# Reshaping a nanobody against a SmpA / OmlA family protein

Our target is a SmpA / OmlA family protein from Flavobacteriaceae, or possibly one domain of it. The site we will look at spans helices, loops and strands.

Here is the target: MKFRILTLILIILTSCINETKFDSEVWNKKGVDWQVTDFREKMVADLIKSDTLIGLNKIELFELIGKPGREFDNKLEYLVREKYEWNVDPEYIKYLWVDLDKNGIVTNCYLEKTR

And here is the starting nanobody: QVQLVESGGGVVQPGRSLRLSCAASGSVSSILAVGWYRQAPGKQRELVASIRNKLGLTNYADSVKGRFTISRDNSKNTMYLQMNSLKPEDTAVYYCYALLRRDKTEYATYSDDYWGQGTQVTVSS

Predicted starting complex, target first:
């Protein structure tokens, strides 16, 4: 019985291994086909958990994770993953949202999954 | 929640120095970033200096670079702004500022801002 509790803990730990550590150079690679690559998707949780973004200004933010795909009212949208299933339903898109205050300082970041 | 209490403001002649202090109390372990803003009469509040995250990365407004130094003493939960070579243009109310983590998950980090009451710095001949 105690041996099986340890085995269950190992299974839980291995499911967390899918995350990778944030790497700014990999995050900013150009020419990536987001339909077949998951580099940002694997590292975005590490980016959020590390408290790296909160408190950055726009210049520092763009240096670290690049320019956003879209910007509205001090909210910045970064494409993380665009995934298609071979049947047409369902597919998803993941975005990292970064909120700025009125002085251009990052105050929030969060992941959104659509569809 | 945190309370931020500034001290060290005053009236000084141009070229002199002042050191501002900001003491934090309450939920200080949740602080993600701290800094100083200032507001002169009739102007918008502007960032002066900040310290971000656990690495101690600093940022300064161009107008104060080389003259002002931000630092912190985590054992006292106190942040300092050393202001050297003060100019009349530095006259303002200086506010301590902190970003505190409200929520953190693997999918989101949210913060709230907290402000001190302000301390007056006047540089006049």
């Amino acid at each position: 019985m105690k041996f099986r509790i340890l085995t269950l803990i190992l299974i839980i730990l291995t499911s967390c291994i899918n995350e990778t550590k944030f790497d700014s150079e990999v995050w900013n690679k150009k020419g990536v086909d987001w339909q077949v690559t998951d580099f940002r998707e694997k590292m975005v949780a590490d980016l959020i958990k590390s408290d790296t973004l909160i408190g950055l200004n726009k210049i520092e933010l763009f240096e670290l994770i690049g320019k956003p795909g879209r910007e509205f009212d001090n909210k910045l949208e970064y494409l993380v993953r665009e995934k298609y299933e071979w049947n047409v339903d369902p597919e998803y898109i993941k975005y990292l949202w970064v909120d700025l205050d009125k002085n251009g300082i990052v105050t929030n970041c969060y992941l959104e999954k659509t569809r | 929640q945190v309370q931020l209490v500034e001290s060290g403001g005053g009236v000084v002649q141009p070229g002199r120095s002042l050191r501002l202090s900001c003491a934090a109390s309450g939920s200080v372990s949740s602080i993600l970033a701290v800094g100083w803003y200032r507001q002169a009469p009739g102007k918008q509040r502007e960032l002066v200096a900040s310290i971000r995250n656990k690495l101690g990365l600093t940022n300064y407004a161009d107008s104060v670079k080389g003259r002002f130094t931000i630092s912190r003493d985590n054992s006292k939960n106190t942040m300092y702004l050393q202001m050297n070579s003060l100019k009349p243009e530095d006259t303002a109310v200086y506010y301590c500022y902190a970003l505190l983590r409200r929520d953190k998950t693997e999918y989101a980090t949210y913060s709230d801002d907290y402000w001190g009451q302000g301390t007056q710095v006047t540089v006049s001949s």

Residues are numbered sequentially along each chain, without an antibody numbering scheme. Each candidate makes replacements in the template, the best binder so far. All structures and binding changes come from computer predictions, not measurements.

## 1. Leu99 to His

We begin in the binder's CDR3, where Leu99 packs against the target's Ile54. With His here, the predicted association deteriorates sharply. No reliable pose emerges, perhaps because a polar ring is a poor partner for a hydrophobic isoleucine.

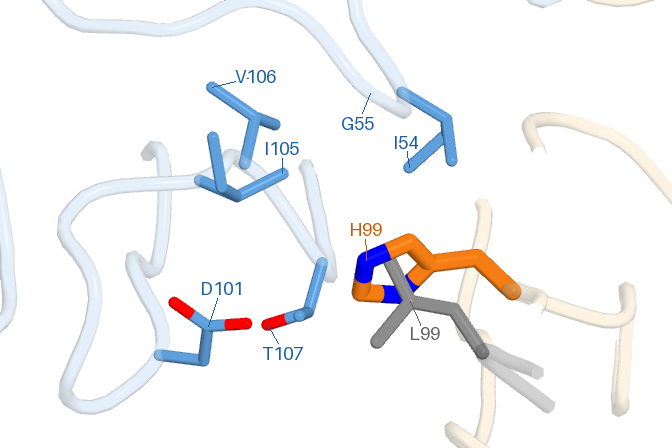
Leu99 to His near target Ile54, Ile105 and Thr107, with the old side chain gray, the new one orange and target residues blue. These views use one predicted model apiece and draw its polar contacts as dashes; the text counts only contacts that most of the models share.

## 2. Glu106 to Lys

Glu106 in CDR3 sits near a like charge, the target's Glu19. In terms of predicted binding, Lys leaves the binder on par with the template. It forms a salt bridge with Glu19 and packs on target Ala45, yet we gain nothing. Charge apparently matters little here, and we keep Glu.

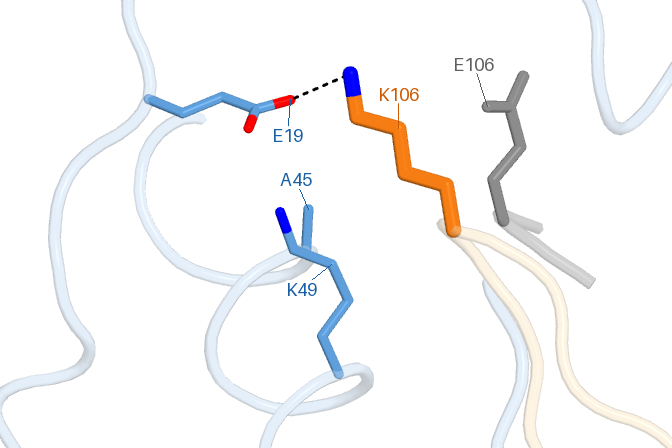
Glu106 to Lys near target Glu19, Ala45 and Lys49, with the old binder laid onto the new pose.

## 3. Glu106 to Gly

Now the same glutamate, beside target Glu19, loses its side chain altogether. Under this replacement, modelled binding is much worse, and the binder cannot be placed with confidence. Since either charge is tolerated, I suspect glycine makes the backbone too flexible just before the stretch that pairs with the target's strand.

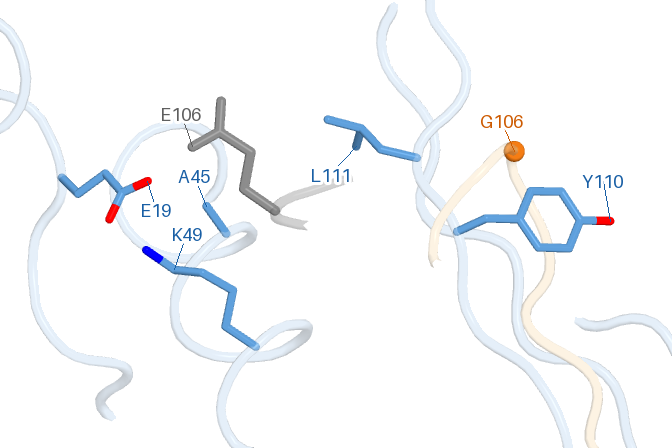
Glu106 to Gly near target Glu19, Ala45 and Lys49, laid onto the earlier pose.

## 4. Ala33 to Ser

Ala33 in CDR1 only grazes the target's Gly55. The Ser variant's predicted affinity is about the same as the template's. Serine grazes Gly55 too, and its hydroxyl seems to find no useful partner. We keep Ala.

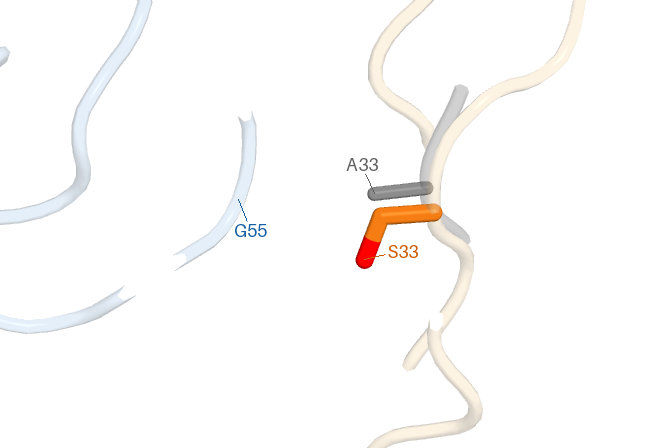
Ala33 to Ser beside target Gly55.

## 5. Leu99 to Ala

Back in CDR3, we shorten the leucine that rests on target Ile54. With Ala, the computed association weakens greatly, and the pose becomes uncertain. A methyl group is hydrophobic, but probably too small to fill leucine's space.

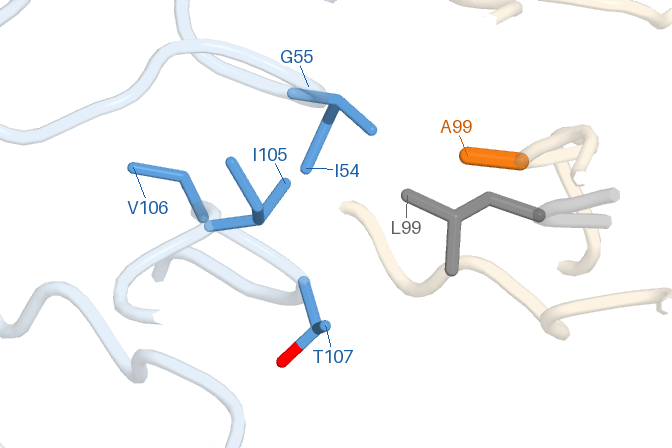
Leu99 to Ala near target Ile54, Ile105 and Thr107.

## 6. Leu99 to Tyr

Next, that leucine against target Ile54 becomes a large aromatic. Tyr is predicted to make the binder far inferior to the template, again without a dependable pose. Taken with His and Ala, this suggests the position needs both leucine's aliphatic character and its size.

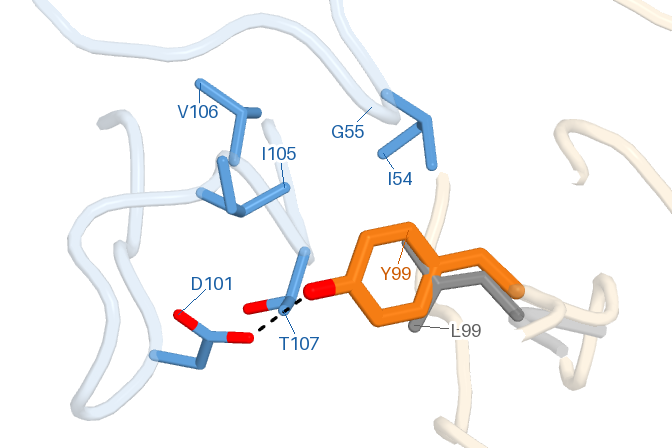
Leu99 to Tyr near target Ile54, Ile105 and Thr107.

## 7. Ala108 to Ile and Tyr110 to Glu

In CDR3, Ala108 packs on the target's Tyr110, while the binder's own Tyr110 packs on target Asn108 and Tyr110. Under this pair, predicted binding is much worse, with no settled pose. Isoleucine may crowd the strand, or glutamate may be a poor substitute for aromatic packing; we cannot separate the two.

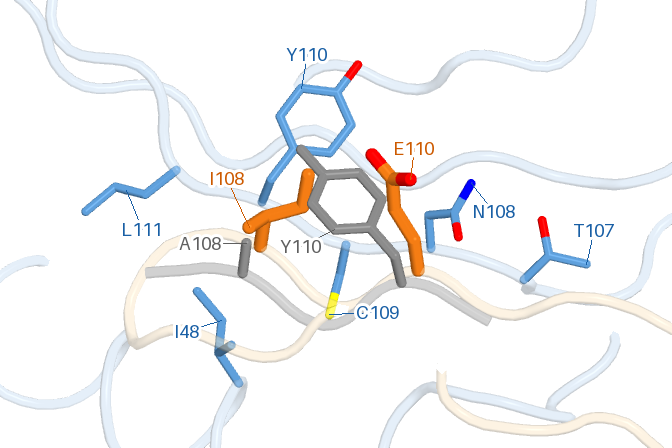
Ala108 to Ile and Tyr110 to Glu near target Asn108 and Tyr110, laid onto the earlier pose.

## 8. Asn53 to Val, Ala108 to Gly, Thr109 to Phe and Ser111 to Thr

Asn53 in CDR2 has no steady contact, and Ala108 in CDR3 rests on target Tyr110. Thr109 packs on target Ile54 and hydrogen-bonds to the backbone of Ile48 and Cys109, while Ser111 bonds to target Thr107 and Asn108.

This variant's expected affinity is far lower than the template's, and its placement is unresolved. A bulky phenylalanine or a flexible glycine could disturb the strand pairing, but no single replacement can be blamed.

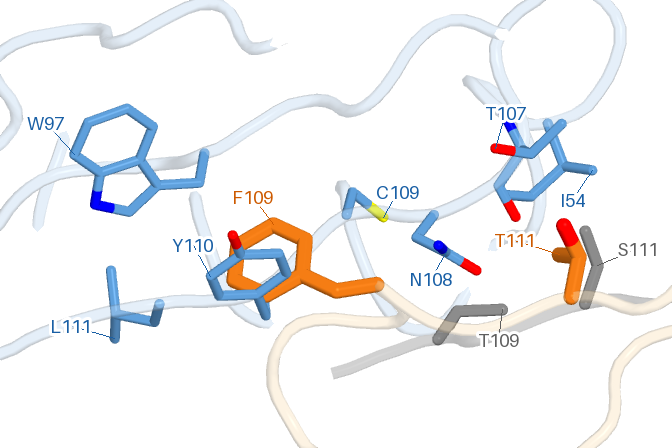
Thr109 to Phe and Ser111 to Thr near target Ile54, Thr107 and Cys109, laid onto the earlier pose.

## 9. Arg52 to Trp

Arg52 in CDR2 packs on target Gly55 and Leu56 and forms a salt bridge with Glu60. With Trp, the modelled association deteriorates, and no convincing pose is found. The salt bridge is no longer possible, and the rigid ring may fit poorly against this target loop.

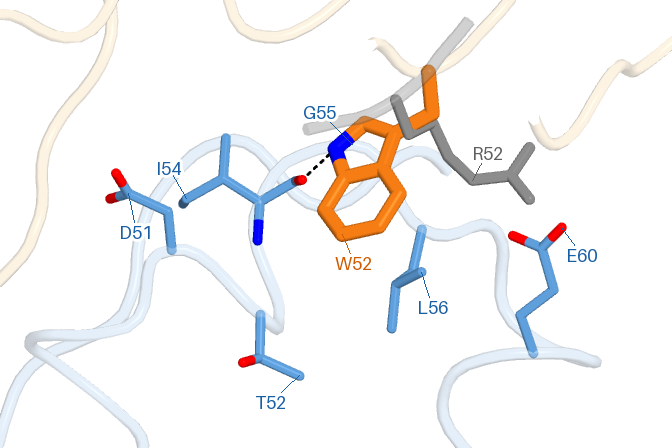
Arg52 to Trp near target Gly55, Leu56 and Glu60.

## 10. Ala33 to Thr and Arg52 to Asn

Ala33 brushes target Gly55, and Arg52 lies over Gly55 and Leu56, reaching Glu60. Together, these replacements make the binder far superior to the template in predicted binding.

Both new side chains hydrogen-bond to the backbone of target Ile54, and Thr33 packs on Gly55. Elsewhere, binder Leu47 gains packing on target Ile105, and binder Asn59 on target Asn57. Although the salt bridge is gone, shorter polar contacts may seat the binder more closely. We cannot yet divide the credit, and both replacements enter the template.

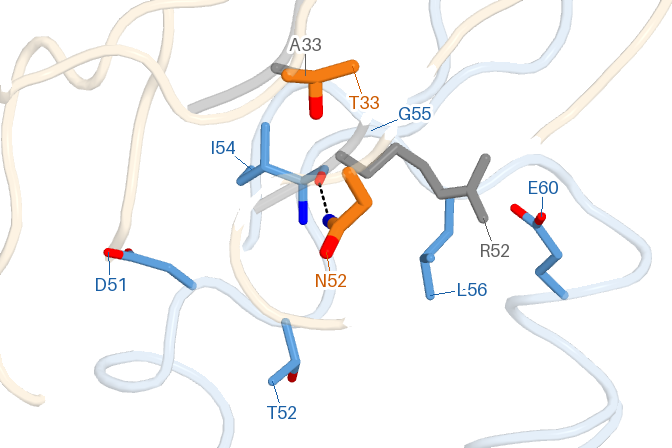
Arg52 to Asn and Ala33 to Thr near target Ile54, Gly55 and Glu60.

## 11. Thr58 to Tyr

Thr58 in CDR2 makes only glancing contact with target Glu60. Under Tyr, computed binding is worse. The ring adds no real contact, while binder Thr33 loses its bond to target Ile54 and binder Asn59 its packing on target Asn57. The effect looks indirect, perhaps a shift in CDR2.

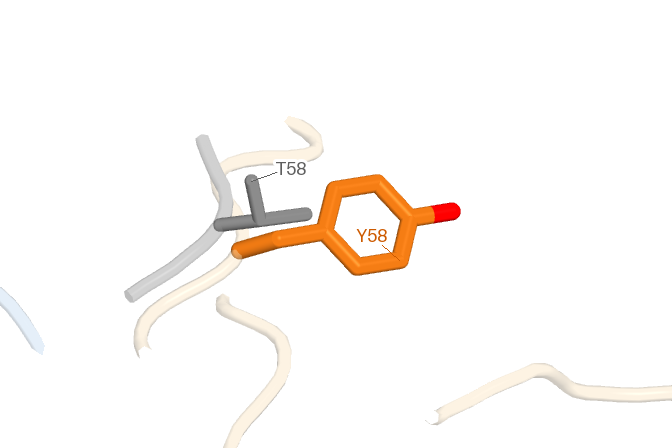
Thr58 to Tyr, with no target residue close enough to draw.

## 12. Arg101 to His

Arg101 in CDR3 forms a salt bridge with target Asp51. The His variant's predicted affinity is lower than the template's. Histidine holds no steady contact, presumably because it is shorter and mostly uncharged.

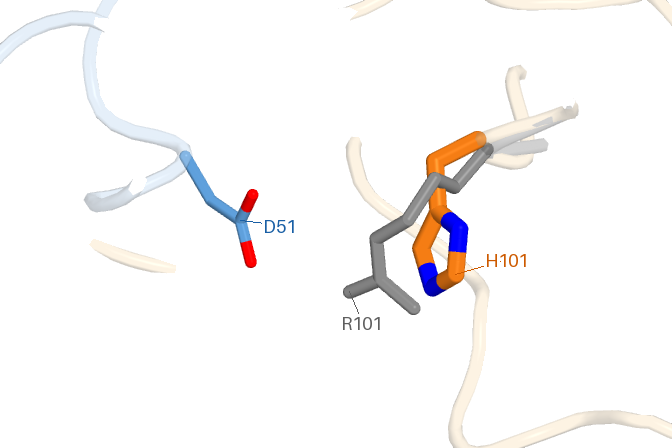
Arg101 to His near target Asp51.

## 13. Lys104 to Arg

Lys104 in CDR3 also forms a salt bridge with target Asp51, and both packs on Lys49 and bonds to its backbone. With Arg, the predicted association holds. Arginine keeps all these contacts and adds packing on Asp51, so the two long cations seem interchangeable. Lys stays in the template.

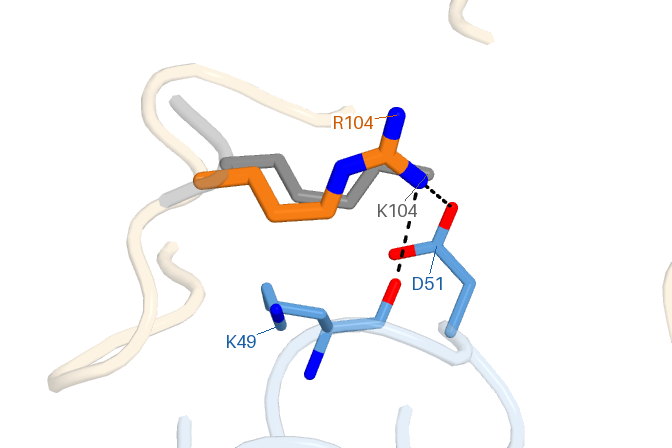
Lys104 to Arg near target Lys49 and Asp51.

## 14. Leu32 to Asn

Leu32 in CDR1 packs on target Asp51 and Ile54. In terms of modelled binding, Asn makes the binder far inferior to the template.

Asparagine still touches Ile54 and bonds to the backbone of Asp51. But binder Thr33 loses its hydrogen bond, and binder Leu47 and Asn59 lose their packing. Leucine's hydrophobic fit probably steadies the wider interface in a way one polar bond cannot.

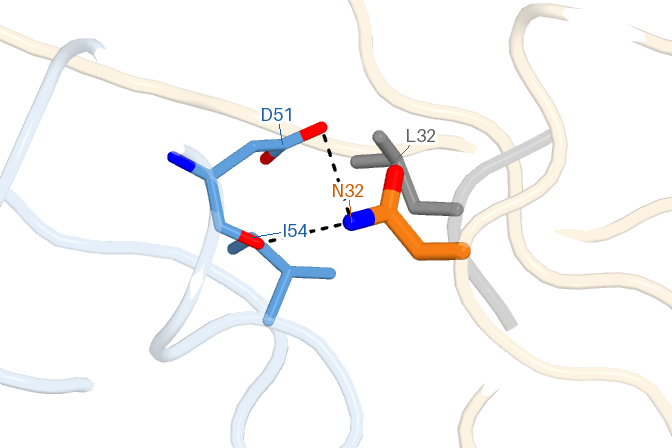
Leu32 to Asn near target Asp51 and Ile54.

## 15. Thr58 to Pro, Asn59 to Phe, Lys104 to Trp and Tyr107 to Asp

In CDR2, Thr58 skims target Glu60, and Asn59 bonds to and packs on target Asn57. In CDR3, Lys104 engages target Lys49 and Asp51, and Tyr107 pairs backbone to backbone with target Leu111. Under these replacements, predicted binding is worse.

Pro58 has no steady contact, Phe59 packs on target Asn57, Ile59 and Glu60, and Trp104 keeps only its packing on Lys49. Asp107 preserves the backbone bond and packs on Leu111. Binder Asn52 and Lys54 gain contacts with target Thr52 and Ser50, respectively. Lost polar bonds or the proline's stiffness may outweigh these gains, but the cause is not isolated.

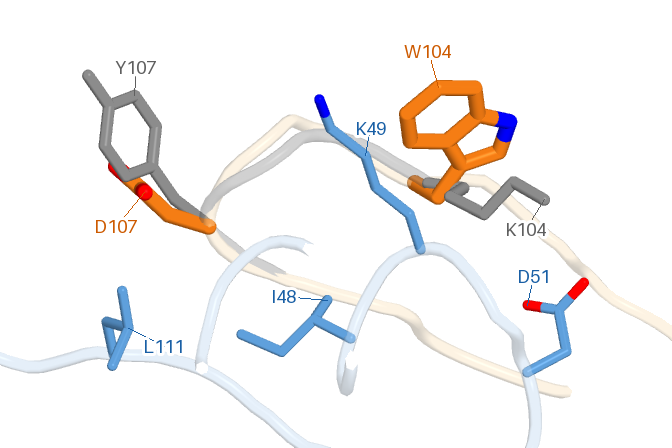
Tyr107 to Asp and Lys104 to Trp near target Lys49, Asp51 and Leu111.

## 16. Thr33 to Ala

Thr33 in CDR1 bonds to the backbone of target Ile54 and packs on Gly55. The Ala variant's computed affinity is higher than the template's, and it becomes our new template.

Alanine just brushes those residues, but binder Asn52 gains a bond to the backbone of target Thr52, perhaps because it has more room. This binder differs from the start only by Arg52 to Asn, so that replacement accounts for the predicted gain in candidate 10.

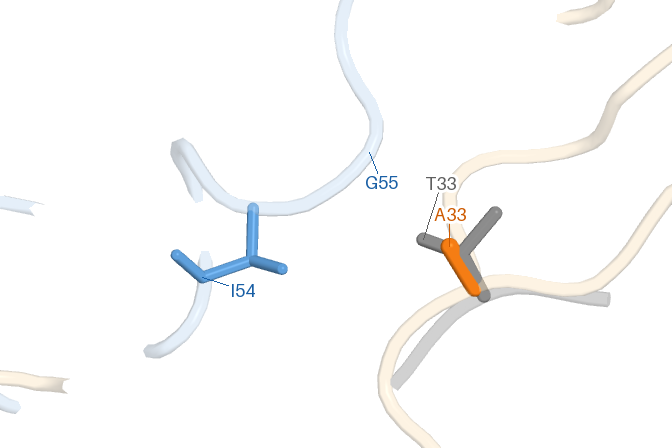
Thr33 to Ala near target Ile54 and Gly55.

## 17. Leu32 to Phe and Thr105 to Val

Leu32 in CDR1 rests on target Asp51 and Ile54, while Thr105 in CDR3 lightly touches target Ile48 and Lys49. With this pair, the predicted association deteriorates severely, leaving no trustworthy pose. Phenylalanine may be too bulky for leucine's place, though we cannot rule out the valine.

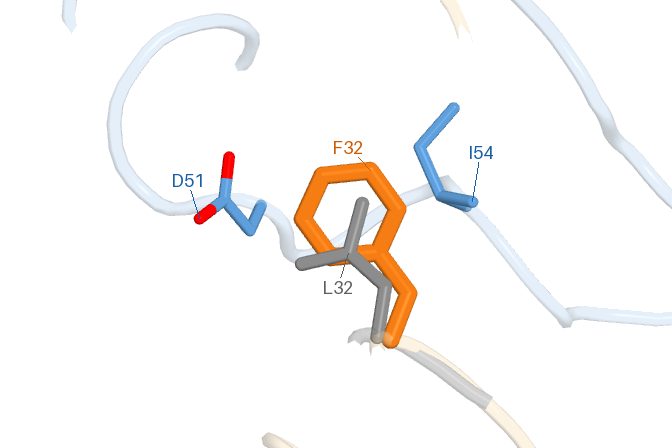
Leu32 to Phe near target Asp51 and Ile54.

## 18. Val28 to Thr, Asn52 to Gln, Lys104 to Thr and Ser111 to Thr

Val28 in CDR1 has no steady contact. Asn52 bonds to the backbone of target Thr52 and Ile54 and packs on Gly55 and Leu56. Lys104 engages target Lys49 and Asp51, and Ser111 bonds to target Thr107 and Asn108. In predicted binding, these replacements make the binder superior to the template, and all are kept.

Thr28 remains out of contact. Gln52 keeps asparagine's contacts and also reaches the backbone of target Asp51. Thr104 retains only packing on Lys49. Thr111 gives up its backbone-to-backbone bond with target Thr107 but packs on Thr107 and Ile54, while binder Leu99 loses touch with Ile54. Binder Lys54 gains packing on target Ser50. Glutamine's reach and the extra methyl at 111 are plausible contributors, though neither is tested alone.

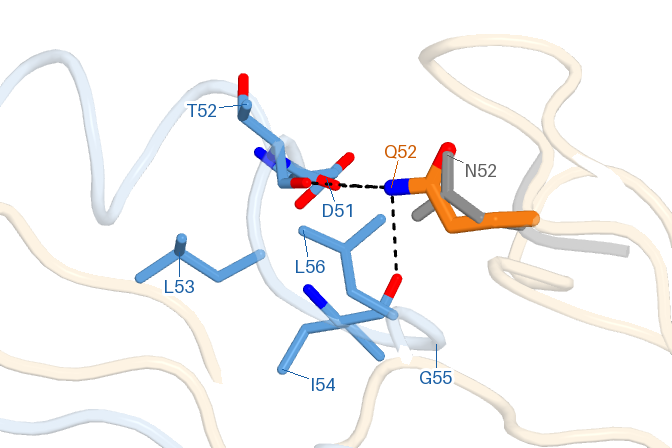
Asn52 to Gln near target Asp51, Thr52, Ile54, Gly55 and Leu56.

## What this target wants

Candidate 18 is our best design, with a confidently modelled interface and far better predicted binding than the start.

Its sequence is: QVQLVESGGGVVQPGRSLRLSCAASGSTSSILAVGWYRQAPGKQRELVASIQNKLGLTNYADSVKGRFTISRDNSKNTMYLQMNSLKPEDTAVYYCYALLRRDTTEYATYTDDYWGQGTQVTVSS

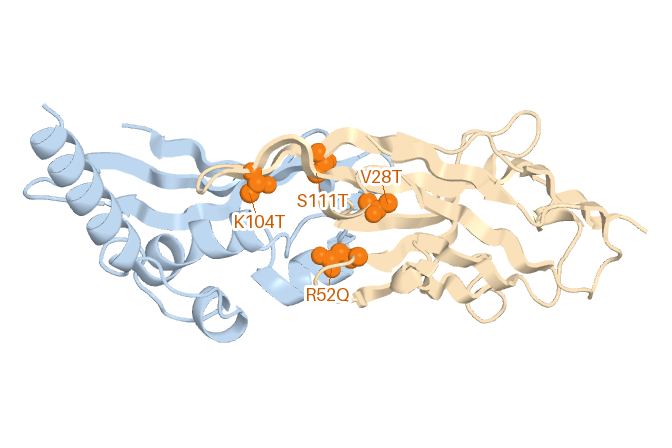
The final complex, with the target pale blue, the binder pale orange and side chains that differ from the start as orange spheres.

The predictions favor a neutral amide, Asn or Gln, at binder position 52, bonding to the target's loop backbone around Thr52 and Ile54. They also favor a small Ala at 33, Leu at 32 against target Ile54, Leu at 99, which ends up on target Thr107, and Arg at 101 facing target Asp51.

The favored designs keep binder residues 107 to 111 along the target's strand, with Ala108 and Tyr110 against target Tyr110 and Thr109 against Ile54. In the best one, framework Tyr37 and Leu47 add contacts around target Asn103. Charge seems negotiable at binder positions 104 and 106.

The predictions argue against Asn at 32, Trp at 52, Tyr at 58, His, Ala or Tyr at 99, His at 101 and Gly at 106. Above all, they favor side chains that fit: an added hydrogen bond or salt bridge does not by itself improve predicted binding.